Designing a nanobody against a bacterial DUF4258 protein

The target is a bacterial DUF4258 domain-containing protein: MQIRFTRHAVQKSAVLKRHGISISRRRIIRAVEQPDLVDYTRLPLLIAQTNLDERRVLRVVYRIEKDAMVIITFYPGRKSQYEKEN

The starting nanobody, numbered sequentially rather than by an antibody scheme, is: QVQLQESGGGLVQPGGSLRLSCAASGGTVRTPEESWVRQAPGEGREWVSSIFSIGGAIFYADSVKGRFTIARDNVKNTLYLLMDSLKSDDTAVYYCAKNMEASSGIYKRHWGQGTQVTVSS

Folding the sequences together gives this model.
């Protein structure tokens, strides 16, 4: 497997679930494999972004190692904050 | 405005080989990540391979590892996918995707129109 989750990222899923937000591991993996947007302003950390629902995006913080993409954390965000398109 | 165009698809027998190309027009500067994604009829998109310019990391989906090779020609600004030992399960439309800077440090993903690969006897 070329994508690994840190312990913090695994625990983050449980934290979000307790607050009514369920984000599957497959969805997190898909976000780094097929992002809509990547934020490079925080190198060496990258932030992949994909759609979550009508009002929110999923943001996934990761880094690239020689043999893996390492998922550090993830969080939902408001589209109004992160999508200033046109 | 940058446009991506895939080419090199076609009909091939099982065990055969193809080389896909993806050319960018419109004066693309550096793109830190480029990838191939495919979609079979009635299926969702499946990530195939990615190449990162920083660090030189290359990743493959397990379904294609050892058979497909992603490569980039920096002079021609062209991305390639070399496909060997093709199987019927590889039948799909193949898209290239590149992250391109939309604002300082923020990269949006651009997609090509796709090229059909059909593996059939």
């Amino acid at each position: 497997m070329q994508i690994r989750f840190t312990r913090h990222a695994v625990q983050k899923s449980a934290v979000l679930k307790r607050h009514g937000i369920s984000i599957s591991r497959r969805r997190i993996i898909r976000a780094v494999e097929q992002p809509d947007l990547v934020d490079y302003t925080r190198l060496p950390l990258l932030i992949a972004q994909t759609n979550l629902d009508e009002r929110r995006v999923l943001r996934v913080v990761y880094r690239i190692e020689k043999d893996a993409m390492v998922i550090i954390t993830f969080y939902p965000g408001r589209k109004s904050q992160y999508e200033k398109e046109n | 405005q940058v446009q991506l165009q895939e080419s090199g698809g076609g009909l091939v027998q099982p065990g055969g080989s193809l080389r896909l190309s993806c050319a960018a027009s419109g004066g693309t500067v550096r793109t830190p990540e480029e990838s191939w994604v495919r979609q079979a009829p009635g299926e969702g998109r499946e990530w195939v391979s990615s190449i990162f310019s920083i660090g030189g990391a290359i990743f493959y989906a397990d379904s294609v590892k050892g058979r497909f090779t992603i490569a980039r020609d920096n002079v021609k600004n062209t991305l390639y996918l070399l496909m060997d030992s093709l199987k019927s399960d590889d039948t799909a439309v193949y898209y290239c995707a590149k992250n391109m800077e939309a604002s300082s440090g923020i990269y949006k993903r651009h997609w090509g129109q796709g090229t059909q690969v059909t593996v059939s006897s």

Every structure and change in binding described here is computed, and none is measured.

The first design, A57K/R109N, ranks far worse than the start. Binder A57, in CDR2, only grazes target I64, E65 and K66, while binder R109, in CDR3, rests against target P35 and shares a backbone hydrogen bond with target D36. The variant has no reliable placement on the target. A lysine near target K66 may be repelled, or the shorter asparagine may lose P35, but the two effects cannot be separated. The starting nanobody remains the working design.

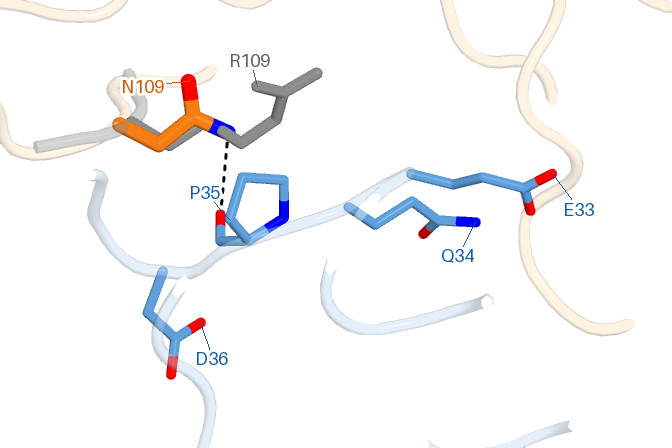
R109N near target E33 through D36, with the old side chain in gray, the new one in orange and target residues in blue. In every panel, a dashed line is a polar contact in that particular model; some don't hold up in repeat predictions, and the text doesn't count them.

With P32W/G105Y, predicted affinity falls steeply. Both original residues meet target Y40, P32 by packing from CDR1 and G105 by a backbone hydrogen bond from CDR3. No dependable complex emerges after the swaps, perhaps because large aromatic rings do not fit where compact residues sat.

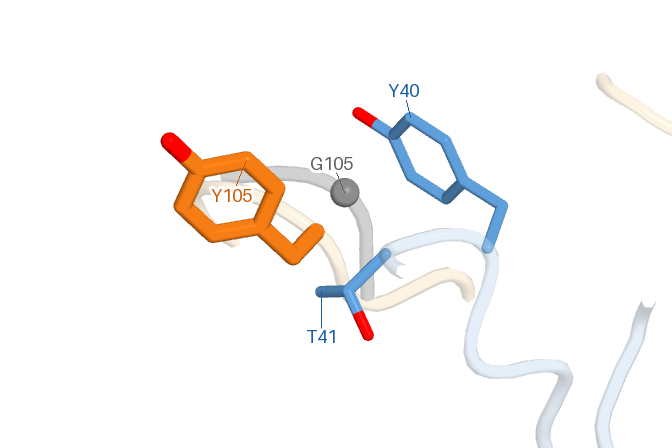
G105Y beside target Y40 and T41.

I106Y is predicted to be very damaging. The binder's isoleucine lies against target L37 and D39, and its neighbors on both sides bond to the target's backbone. Isoleucine branches close to the backbone and suits such an extended strand. Tyrosine may fit it poorly, although the variant's position is too uncertain to tell.

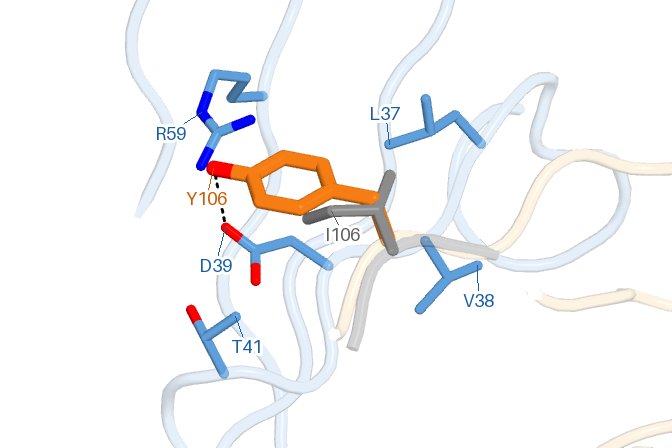
I106Y with target L37, V38, D39, T41 and R59.

F52V/F59M, a pair of CDR2 swaps, ranks far worse. Binder F52 touches target I64 and M69, whereas valine reaches only I64. Binder F59 spreads across target Q2, I64, D67, A68 and M69, whereas methionine meets only M1 and M69. The binder's framework residue W47 also loses target Q34. The two rings appear to cover this partly hydrophobic surface better than their replacements do.

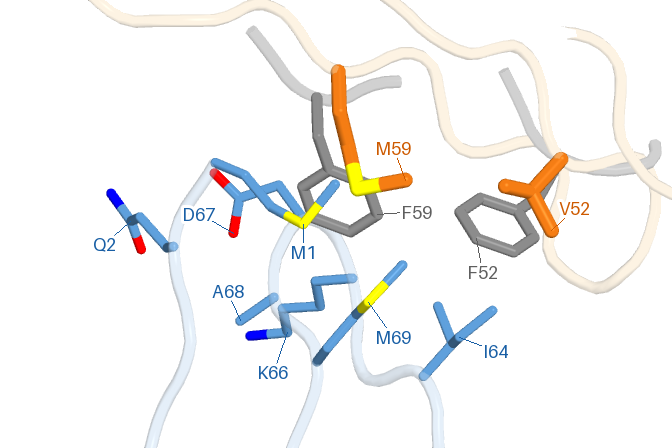
F52V/F59M with target M1, Q2, I64 and K66 through M69.

Predicted affinity also falls sharply with F59H. Phenylalanine's broad contact around target I64 and M69 gives way to a complex that cannot be modelled with confidence. Histidine is aromatic but smaller and more polar, which suggests that this position needs hydrophobic surface and that a ring alone is insufficient.

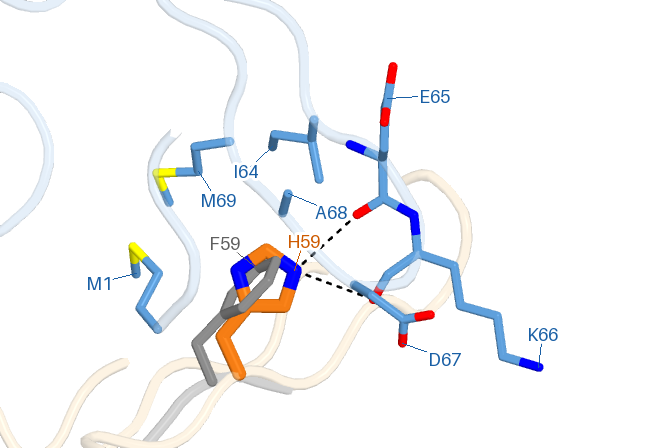
F59H with target M1 and I64 through M69.

The design S53P/I106D ranks far worse. Binder S53 has no lasting contact with the target, I106 leans on target L37 and D39, and the variant settles into no clear binding mode. Aspartate would put a negative charge beside target D39, while proline could distort CDR2. Either might be responsible.

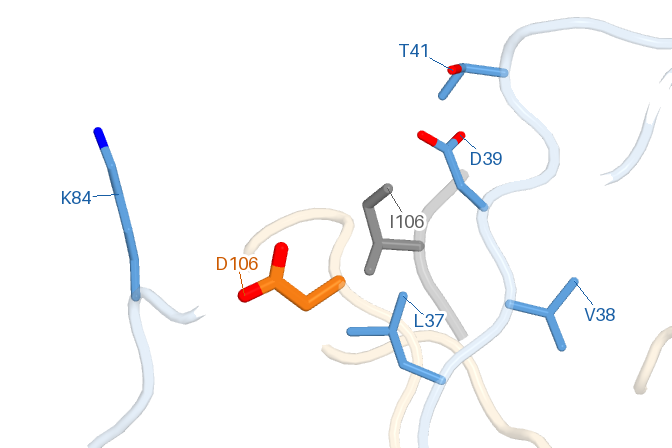
I106D laid onto the earlier design's pose, near target L37, D39, T41 and K84.

P32E/K108V is predicted to be severely damaging. Binder P32 originally touches target Y40, and binder K108 lies along target L37. The new contacts cannot be trusted, but glutamate plausibly makes a poorer partner for the tyrosine ring, and valine may lack the reach of lysine's long hydrocarbon stem.

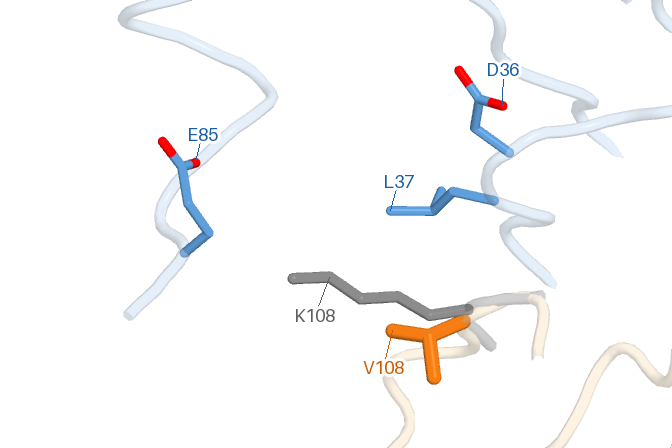
K108V laid onto the earlier design's pose, near target D36, L37 and E85.

I106M ranks worse than the working design. Methionine keeps the contact with target D39 but gives up L37, and binder F59 shifts from target Q2 to M1. Since methionine is also hydrophobic, this result and the one for tyrosine suggest that isoleucine's compact, branched shape matters here.

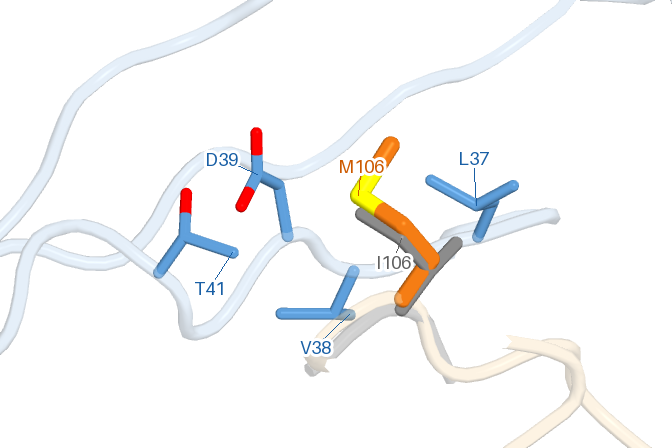
I106M with target L37, V38, D39 and T41.

With G105I, predicted affinity falls a long way. Glycine bonds to the backbone of target Y40, whereas the isoleucine variant has no convincing bound arrangement. Isoleucine could in principle make the same bond, so the likelier problem is its bulk or its narrower range of backbone angles. The same could apply to the earlier tyrosine.

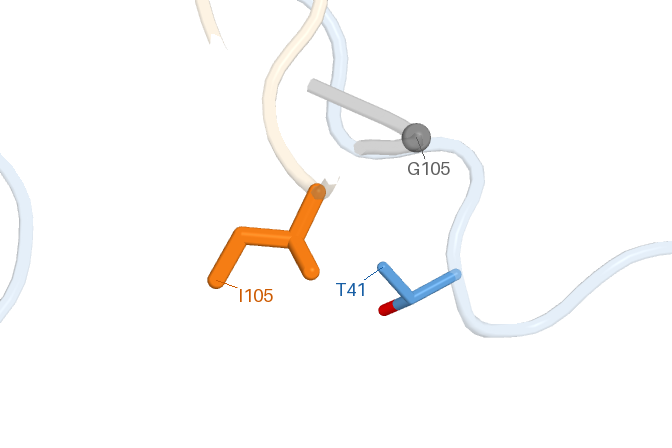
G105I beside target T41.

I58Q/Y107V ranks far worse. Binder I58 makes no persistent contact, but Y107 bonds to the backbone of target V38 and lies against target Y40. The variant's placement is unresolved. Losing the aromatic contact is a plausible cause, though an effect of glutamine on the shape of CDR2 cannot be excluded.

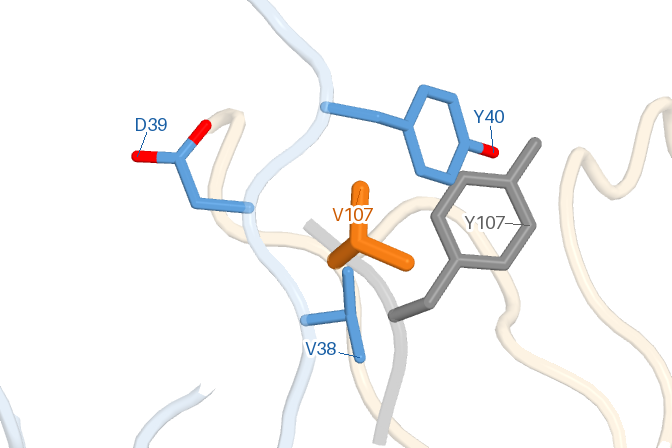
Y107V with target V38, D39 and Y40.

Y107W/R109I is predicted to be highly damaging. The original residues pair with the backbone of target V38 and D36 and touch target Y40 and P35. Although tryptophan keeps an aromatic ring, no trustworthy complex results, so the contacts cannot show which swap costs more.

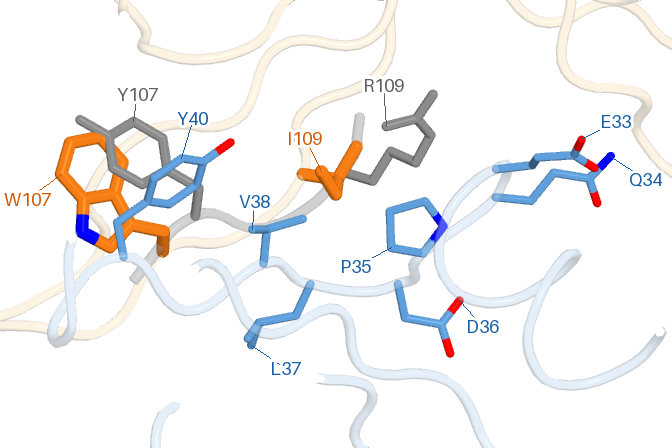
Y107W/R109I with target E33 through V38 and Y40.

Y107I/R109I likewise ranks far worse. It alters the same two residues facing target P35, D36, V38 and Y40, and again leaves the binding geometry uncertain. Both designs contain R109I, but both also remove the binder's Y107, so neither isolates a cause.

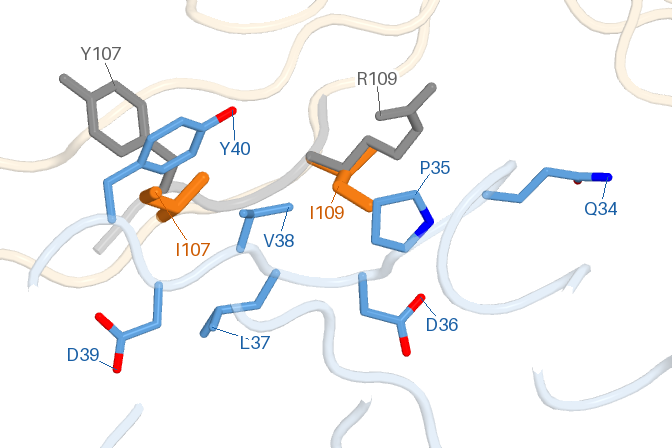
Y107I/R109I laid onto the earlier design's pose, along target Q34 through Y40.

With G55R/A57S, predicted affinity rises. Binder G55 has no stable contact, whereas arginine reaches target E65, where its positive charge may suit the acidic side chain. In place of alanine's glancing contact, S57 hydrogen bonds to the backbone of target E65 and K66 and rests against K66. Binder I54 also comes to lie against target L46 and I64. The pair seems to extend the CDR2 interface, though the credit cannot be divided. This becomes the working design.

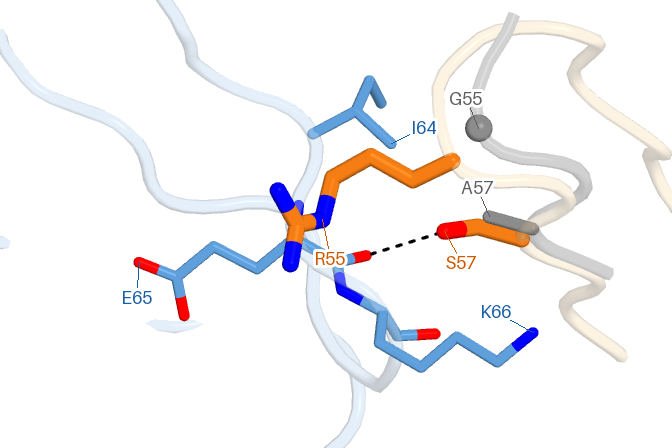
G55R/A57S with target I64, E65 and K66.

S57D/Y107H ranks far worse than this new working design. Aspartate touches target I64 but loses serine's hydrogen bonds, possibly because it cannot donate one as a hydroxyl can. Histidine preserves tyrosine's contacts with target V38 and Y40, and binder N99 gains a hydrogen bond to Y40. However, binder I54 loses target L46 and I64, and binder V37 loses target Q34. The losses point toward S57D without clearing Y107H.

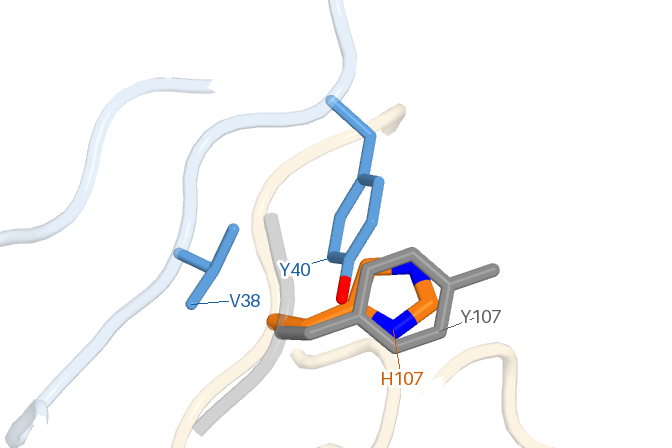
Y107H with target V38 and Y40.

F52V, now on its own, is predicted to be damaging. Valine again keeps target I64 and loses M69. Binder F59 and Y60 both let go of target Q2, and new contacts, from binder W47 and F59 to target M1 and from binder R55 to target I64, do not compensate. The larger ring probably helps seat the whole CDR2 region.

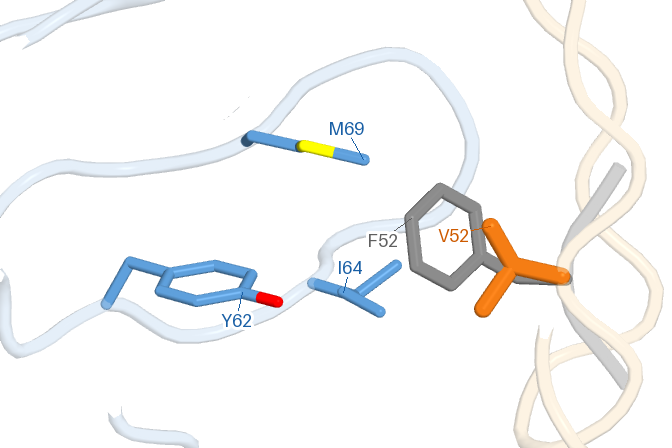
F52V with target Y62, I64 and M69.

N99L/R109Q ranks better. Binder N99 only brushes target P35, V38 and Y40, whereas leucine settles against V38, a natural hydrophobic partner. Glutamine keeps arginine's backbone hydrogen bond and packing with target D36, though it no longer packs against P35. The gain may come from either swap or both, and both join the working design.

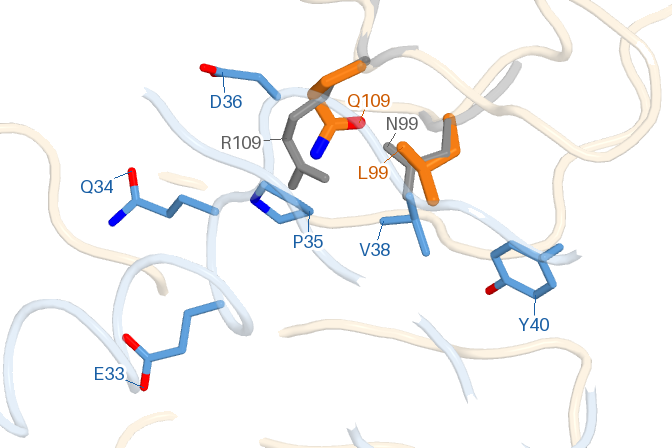
N99L/R109Q with target E33 through D36, V38 and Y40.

S104P is predicted to be advantageous and is carried forward. Serine and proline alike only skim target T41, so the contacts do not explain the gain. Proline restricts the backbone and may hold CDR3 in a shape ready to pair with the target.

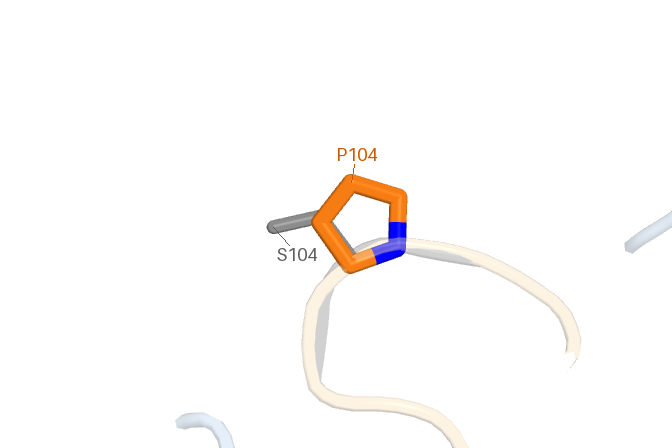
S104P, with no target residue close enough to be drawn.

The best design overall carries G55R/A57S/N99L/S104P/R109Q, ranks far better than the start and has a confidently predicted interface. Its sequence is: QVQLQESGGGLVQPGGSLRLSCAASGGTVRTPEESWVRQAPGEGREWVSSIFSIRGSIFYADSVKGRFTIARDNVKNTLYLLMDSLKSDDTAVYYCAKLMEASPGIYKQHWGQGTQVTVSS

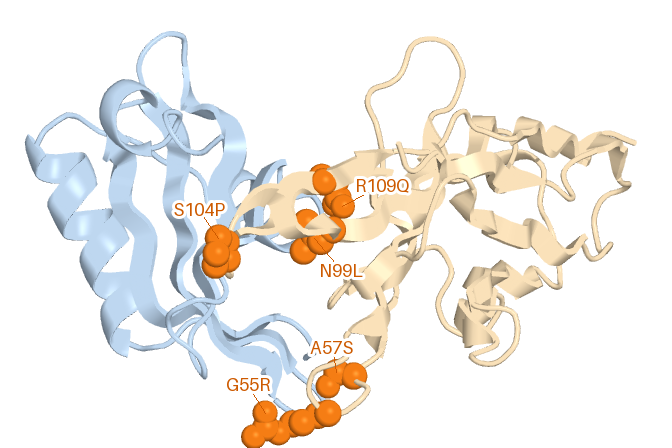
The whole final complex, with the target in pale blue, the binder in pale orange and side chains that differ from the start as orange spheres.

The predictions favor a binder that preserves two main areas of contact. In CDR3, G105, Y107 and Q109 pair backbone to backbone with target Y40, V38 and D36, and in the final model Q109 also bonds to the backbone of target P35. Single swaps support keeping glycine at 105 and branched, hydrophobic isoleucine at 106. Support for the binder's P32 and Y107 against target Y40, and its K108 along target L37, comes only from paired swaps. In CDR2, phenylalanines are favored at 52 and 59 to cover target I64 and M69. The binder's framework adds V37 and W47 near target Q34, and Y60 at target Q2, though no design varies them.

The predicted gains come largely where the binder initially makes little contact: arginine at 55 together with a small hydrogen-bonding serine at 57, hydrophobic leucine at 99 together with glutamine at 109, and proline at 104. The predictions argue against bulk at binder position 105, replacing isoleucine at 106, and smaller or more polar side chains at 52 and 59. With less certainty, they also argue against a charge of either sign at 57.